User: The target is a bacterial thioredoxin domain-containing protein: MKNYIFIISLILISCEESKIDFMEVNANDIKNEINKFKGEKSVLVNYWATNCSPCIDEFPMIMDLSLKYEDNLKVFFVSNDWLEDKKKALKFLNSQNVEGLSFLKNQKDNDFINQTNENWSGALPFTIVFGKQSGNVVDFWEGKASKKRFIRGINIGINEGE

The starting minibinder is: GDVVRRYHFPLPKDDDRAAPRRVIAELFEDDGIPDAAHIELEEVLTPDGRPRHFFAAALDADGEVLEMVMITEEQFDALLAALRAAA

Predicted complex (target, then binder):
């Protein structure tokens, strides 16, 4: 009797230790997750890597914005790190207090870039905003950007069709 | 792509009753934004010059955004006129 209660408690504690569901994905998998928010929230997707200094520099500001706009905005981060660097990418995401679903690219670079957005050169960081109502791309930019640039894109996404 | 046109107005340091400070208080809430040093209006234009989106931003002394909101064309026209008259 007492041993079963102790085992149940250990299982519950173990389940609470994982904050991030870090999925290996292709471009279509990401699109499918974005589509779940159509009609509910705008989606911002940020493509980054651990060896991308400008990606790392802007990351805390993006986290602040994800919290500020959480009622109307879902933010996804997509690591472009090699699969062997998955633990390094996960460590960074944890350090930034990322929670829930996050993505690691598992697709050949040219296919991933071409299937993600026709205007993307593959340069990092890259940010795409999907409209709240349509689920379509309404804004995007390459390179490190100001807080103001992010807020402009977010507002376009959140206020789509109003 | 699109073109952004910006209209920039400094805020007086010592006069909370100045028209630009009243614009901030009305746009961004009754509290105002005490660290605001500038207000900037933006219009986003299509490549052929037609307006698509309008924004008002409160900026600090370093030009960093403190608050930014999307506004209507009617609000933009009224704010631009009021800020120009106060300048």
């Amino acid at each position: 009797m007492k041993n079963y209660i102790f085992i149940i408690s250990l299982i519950l504690i173990s389940c609470e230790e994982s904050k991030i569901d870090f999925m290996e994905v292709n471009a279509n998998d990401i699109k499918n997750e974005i589509n779940k928010f159509k009609g509910e929230k705008s989606v911002l997707v940020n493509y980054w890597a651990t060896n991308c200094s400008p990606c790392i520099d802007e990351f805390p500001m993006i986290m602040d914005l994800s919290l500020k706009y959480e009622d109307n905005l879902k933010v996804f981060f997509v690591s472009n790190d090699w699969l062997e660097d998955k633990k390094k990418a996960l460590k960074f995401l944890n350090s930034q207090n990322v929670e829930g679903l996050s993505f690691l690219k598992n697709q050949k670079d040219n296919d991933f870039i071409n299937q993600t957005n026709e205007n993307w050169s593959g340069a990092l960081p890259f940010t795409i905003v999907f409209g709240k109502q349509s689920g379509n791309v309404v804004d995007f930019w390459e390179g490190k950007a100001s807080k103001k640039r992010f807020i402009r894109g977010i507002n376009i996404g959140i206020n789509e069709g109003e | 792509g699109d073109v952004v046109r910006r209209y920039h107005f400094p805020l007086p340091k010592d006069d909370d009753r100045a028209a630009p400070r009243r614009v901030i208080a009305e746009l961004f809430e009754d509290d105002g934004i005490p660290d605001a040093a500038h207000i900037e209006l933006e219009e986003v234009l299509t490549p052929d010059g037609r307006p698509r989106h309008f924004f008002a931003a409160a900026l600090d002394a370093d030009g960093e955004v403190l608050e930014m909101v999307m506004i209507t064309e009617e609000q933009f026209d009224a704010l631009l006129a009021a800020l120009r008259a106060a300048a």

Where do they meet?

Advisor: Mainly where the binder's strands cover a target helix bearing K148, I151, R152, I156 and N159. Residues numbered above 87 are always the target's, and lower ones are the binder's unless stated. All structures and outcomes here are computed predictions, not measurements.

User: E42, on strand 2, forms salt bridges with K148 and R152. What does E to D at position 42 do?

Advisor: The modelled interaction gets weaker, with no reliable pose. The shorter acid may reach poorly in this setting. The starting binder remains the parent sequence.

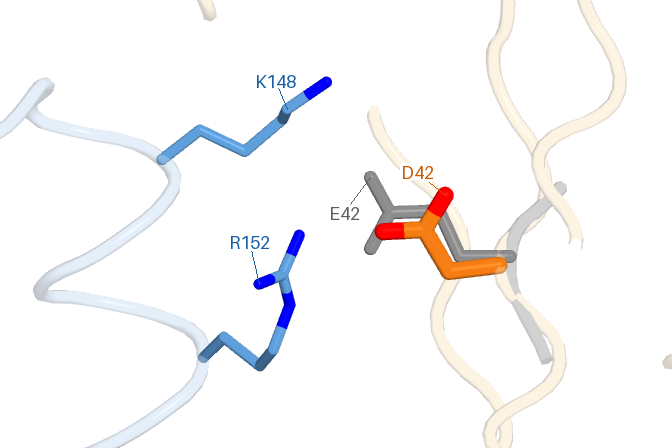
E to D at position 42 overlaid on the parent's pose near K148 and R152, with the old side chain gray, the new orange and target residues blue. Dashes in these pictures mark polar contacts in a single prediction; the text follows the consensus of the predictions, so the two can differ.

User: R6, on strand 1, sits near K148 and R152. What about R to N at position 6?

Advisor: The calculation strongly favors it, making this the parent sequence. N6 only grazes K148, so the gain probably comes from removing repulsion between positive charges.

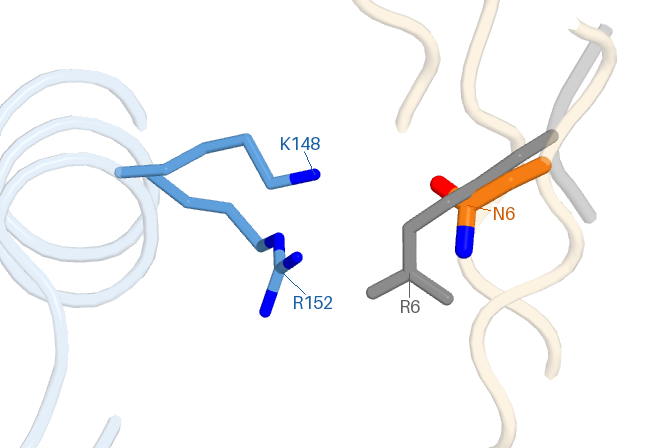
R to N at position 6, beside K148 and R152.

User: On strand 4, L66 brushes target K68, M68 rests against K148, I151 and R152, and M70 against I156 and N159. Suppose L to R at position 66, M to L at 68 and M to R at 70?

Advisor: This design is predicted to be highly deleterious and has no dependable pose. Added arginines may clash with the positive surface.

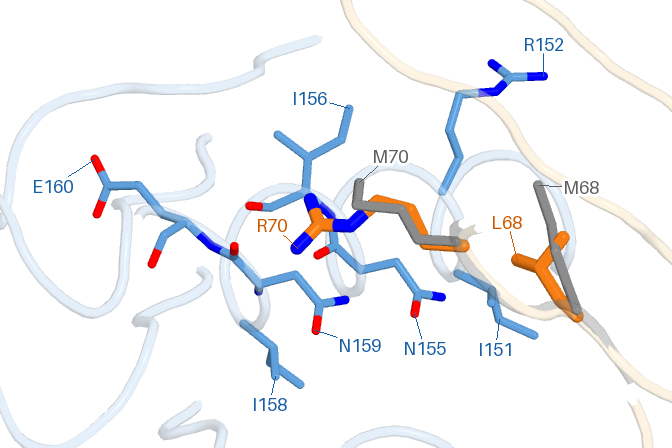
The replacements at 68 and 70, overlaid on the parent's pose near I151, R152, I156 and N159.

User: And changing just those methionines, M to L at position 68 and M to Q at 70?

Advisor: The calculation disfavors it. L68 keeps only I151, while Q70 hydrogen bonds to N159 but leaves I156. Lost packing probably outweighs the new bond.

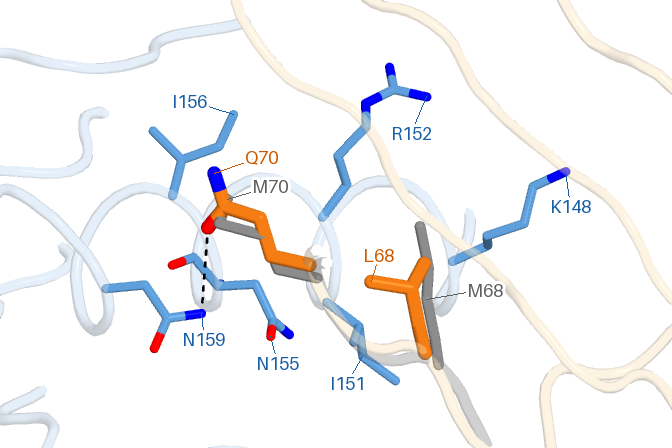
The replacements at 68 and 70, with I151, I156 and N159.

User: E42 pairs with K148 and R152, V44 skims R152, H53 leans on I156, and M68 covers I151. What of E to L at position 42, V to I at 44, H to S at 53 and M to F at 68?

Advisor: The modelled interaction gets much weaker, and placement is uncertain. Losing the acid could contribute, but no replacement is isolated.

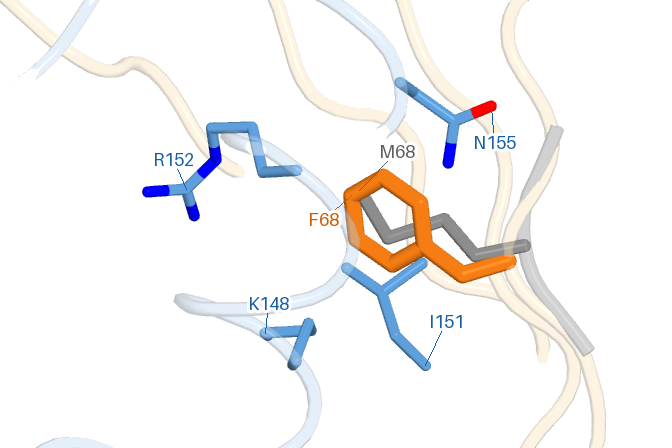
M to F at position 68, overlaid on the parent's pose near K148, I151 and R152.

User: D2, in the opening loop, has no steady target contact. How does D to N at position 2 fare?

Advisor: It is predicted to be deleterious and is dropped. N2 lightly touches V138 and D139, which does not explain the decline.

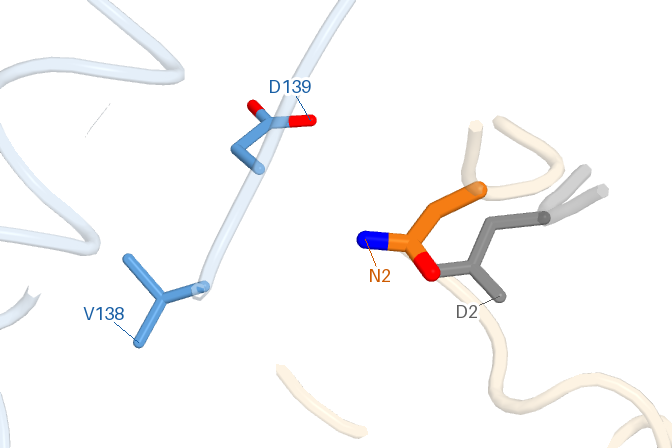
D to N at position 2, near V138 and D139.

User: F55, on strand 3, lies against R152 and I156, with both methionines on the same helix. What about F to Y at position 55 and M to E at both 68 and 70?

Advisor: The calculation heavily disfavors this and finds no trustworthy pose. Acids probably suit the nonpolar patch around I151 and I156 poorly.

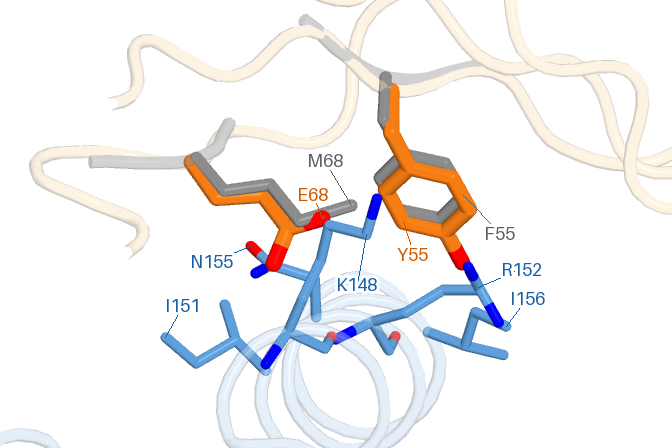
The replacements at 55 and 68, overlaid on the parent's pose near I151, R152 and I156.

User: N6 grazes K148, V44 skims R152, and M68 meets both plus I151. Consider N to E at position 6, V to E at 44 and M to E at 68.

Advisor: A much weaker modelled interaction results, without a settled pose. Extra negative charge apparently cannot make up for the hydrophobic packing removed.

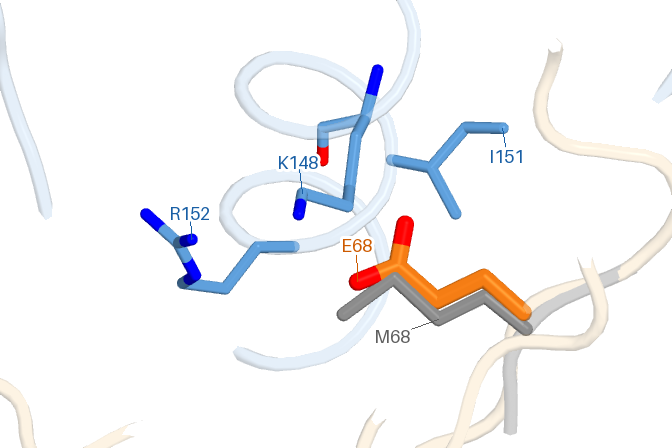
M to E at position 68, overlaid on the parent's pose near K148, I151 and R152.

User: E40 forms a salt bridge with K148, N6 grazes it, L66 brushes target K68, and M70 meets I156 and N159. What about N to D at position 6, E to T at 40, L to F at 66 and M to F at 70?

Advisor: The predicted effect is strongly deleterious, with no convincing placement. Removing the acid at 40 is one possible cause.

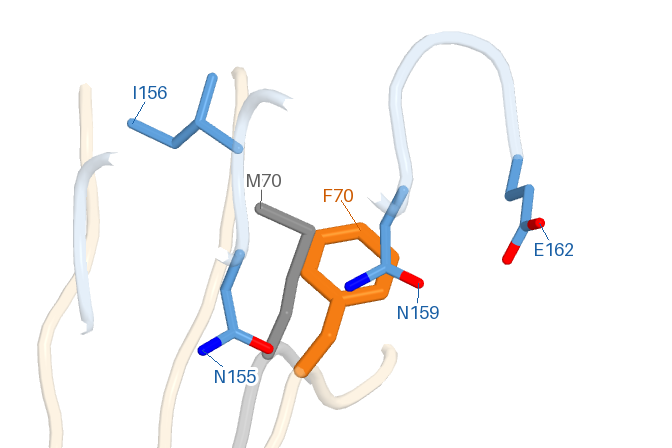
M to F at position 70, near N155, I156 and N159.

User: With E40 on K148 and V44 near R152, what follows from E to Q at position 40 and V to Q at 44?

Advisor: The modelled interaction weakens sharply. Q40 merely skims K148, Q44 skims I156, and M70 loses I156. The missing salt bridge probably matters, though Q44 may share responsibility.

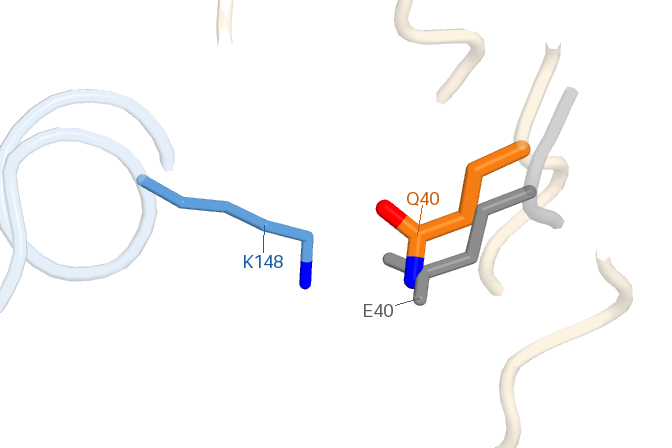
E to Q at position 40, beside K148.

User: E42 pairs with K148 and R152, and E67 with target K68. And E to D at position 42 with E to K at 67?

Advisor: This is strongly disfavored by the calculation, and the pose is unreliable. K67 may repel target K68, but its effect is not separated from D42's.

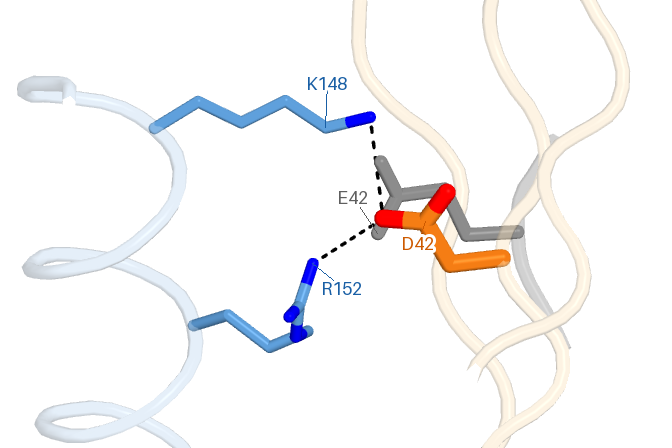
E to D at position 42, near K148 and R152.

User: E42 holds those salt bridges, H53 touches I156, and M68 covers I151. How about E to Q at position 42, H to F at 53 and M to V at 68?

Advisor: The modelled interaction is far weaker, with no credible pose. Lost charge and valine's short reach are plausible causes. The parent sequence still carries only the replacement at 6.

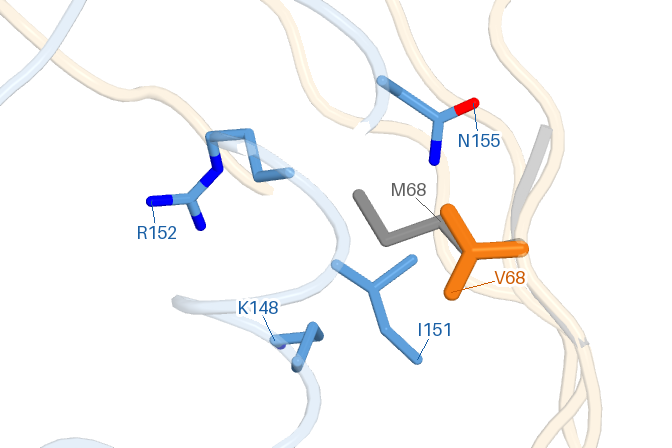
M to V at position 68, overlaid on the parent's pose near K148, I151 and R152.

User: G1 has no steady contact, E42 pairs with K148 and R152, and H53 touches I156. What about G to S at position 1, E to D at 42 and H to Y at 53?

Advisor: Together they are predicted to be beneficial and enter the parent sequence. S1 stays free, D42 pairs only with K148, and Y53 rests on I156. V65 gains a backbone hydrogen bond to K147, while V4 loses R152. The larger ring may help, and D42 is evidently tolerated in this context.

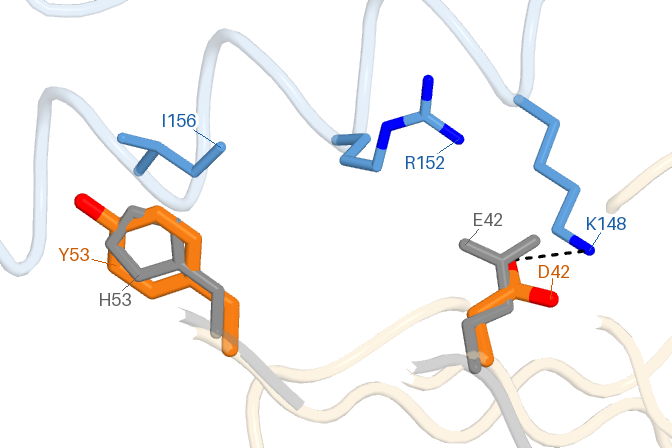
The replacements at 42 and 53, with K148, R152 and I156.

User: Y53 rests on I156, while D2, A57 on strand 3 and A78 on helix 2 lack steady contacts. Suppose D to N at position 2, Y to F at 53, A to W at 57 and A to E at 78?

Advisor: The modelled interaction gets stronger, and all are carried forward. W57 lies across K148, I151 and R152, plausibly filling unused space. F53 adds N159, N2 hydrogen bonds to the V138 backbone, and E78 stays free. S1 reaches F140, and V4 and D42 regain R152. Lost are V65's hydrogen bond, E67's salt bridge and M68's contact with K148. N2, disfavored alone earlier, cannot be credited individually.

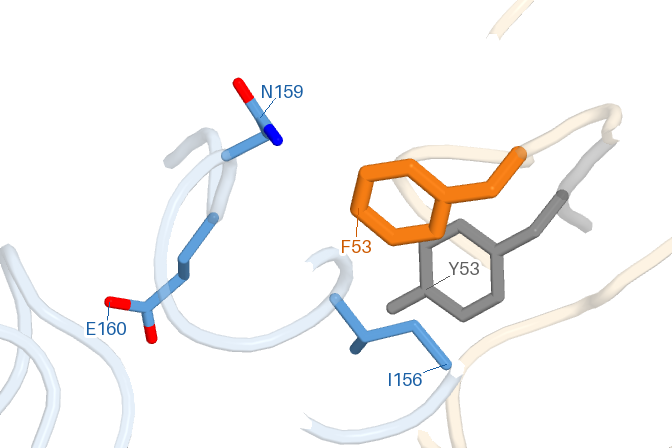
Y to F at position 53, with I156, N159 and E160.

User: S1 touches F140, and loop residue T46 has no steady contact. What of S to N at position 1 and T to D at 46?

Advisor: The calculation favors the pair, giving a new parent sequence. N1 keeps that packing and hydrogen bonds to D139 and the F140 backbone, probably anchoring the binder's tip. D46 makes no steady contact, though its charge could contribute.

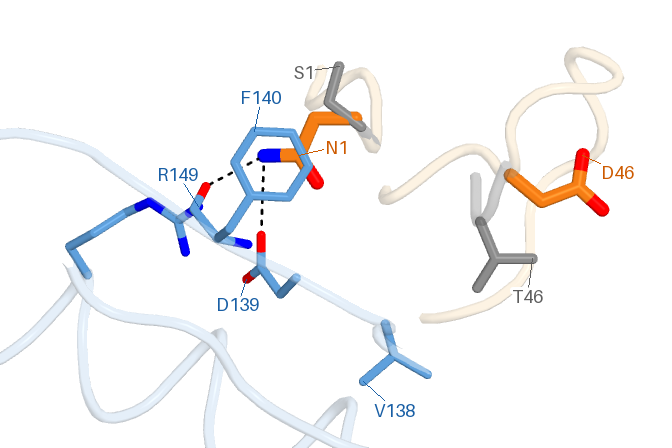
The replacements at 1 and 46, with V138, D139, F140 and R149.

User: E40 pairs with K148, D42 with K148 and R152, and F53 meets I156 and N159. What about E to D at position 40, D to E at 42 and F to Y at 53?

Advisor: This is predicted to be roughly neutral, so the parent sequence stays. The salt bridges persist, and Y53 keeps I156 but not N159. Charge seems more important than length here.

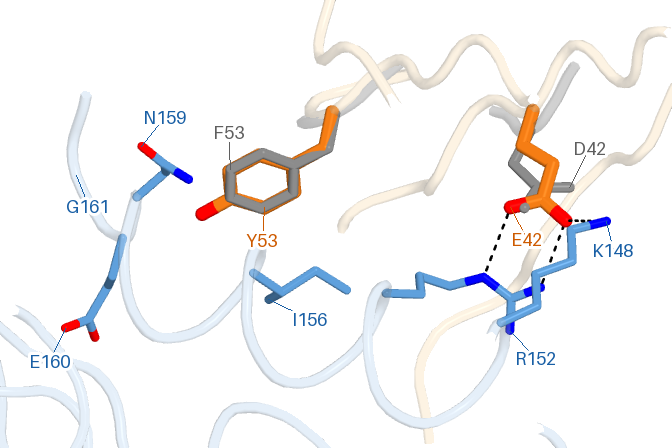
The replacements at 42 and 53, with K148, R152, I156 and N159.

User: W57 spans K148, I151 and R152. What does W to Y at position 57 do?

Advisor: It weakens the modelled interaction. Y57 retains only K148, V65 picks up I151, and M70 loses N155. Tryptophan's broader ring probably covers this patch better.

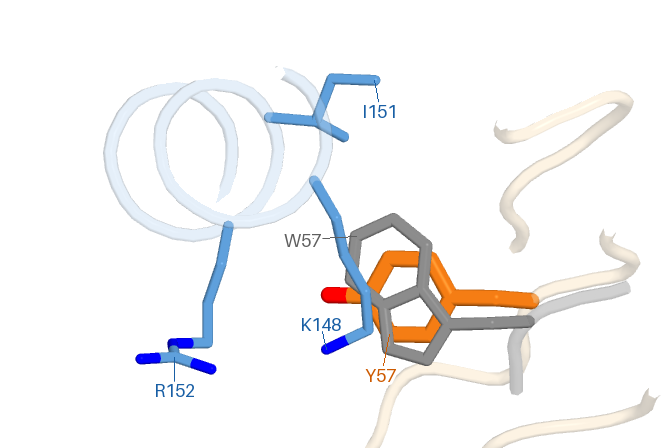
W to Y at position 57, with K148, I151 and R152.

User: D42 pairs with K148 and R152, and F55 lies against R152, N155 and I156. And D to W at position 42 with F to Q at 55?

Advisor: The calculation strongly disfavors it, leaving no reliable pose. Losing both an acid and a central aromatic ring is the likely reason.

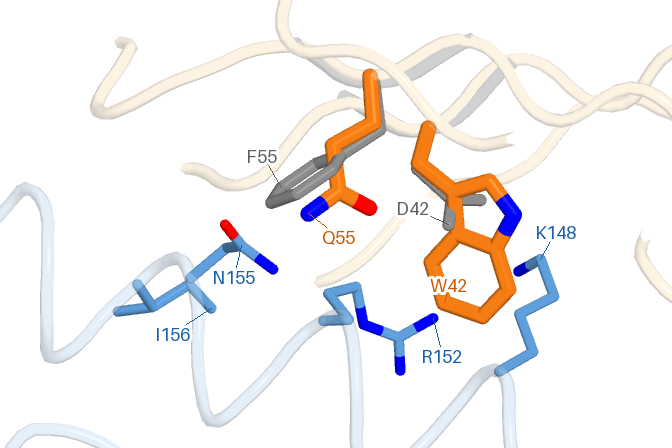
The replacements at 42 and 55, overlaid on the parent's pose near K148, R152, N155 and I156.

User: Which design is best overall, and what does this target want?

Advisor: The best carries N1, N2, N6, D42, D46, F53, W57 and E78. It is predicted to be far better than the start, with a confidently modelled interface: NNVVRNYHFPLPKDDDRAAPRRVIAELFEDDGIPDAAHIELDEVLDPDGRPRFFFAWALDADGEVLEMVMITEEQFDELLAALRAAA

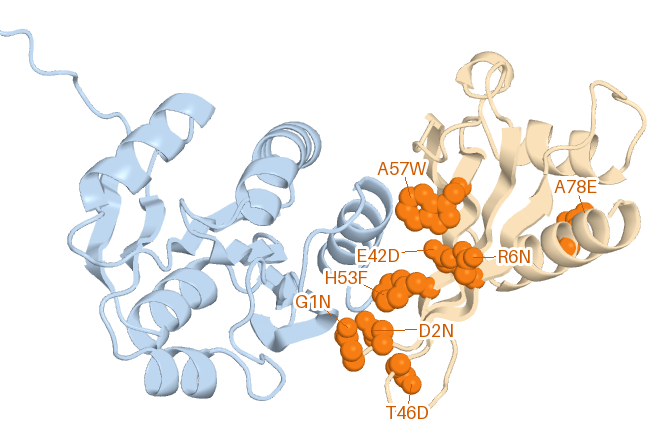
The final complex, with the target pale blue, the binder pale orange and side chains that differ from the start as orange spheres.

The predictions favor acids at binder positions 40 and 42 facing K148 and R152, with a neutral residue rather than arginine at 6. They favor aromatic rings at 53 and 55 over I156, and tryptophan at 57 across K148, I151 and R152. The methionines at 68 and 70 complete the packing on the helix, and asparagines at 1 and 2 hydrogen bond to the target's V138 to F140 stretch, though N2 is favored only alongside other replacements.

The calculation disfavors shrinking W57. On evidence from combined replacements, it also argues against neutralizing the two acids, adding positive charge on strand 4, or putting polar or charged side chains at 55, 68 and 70.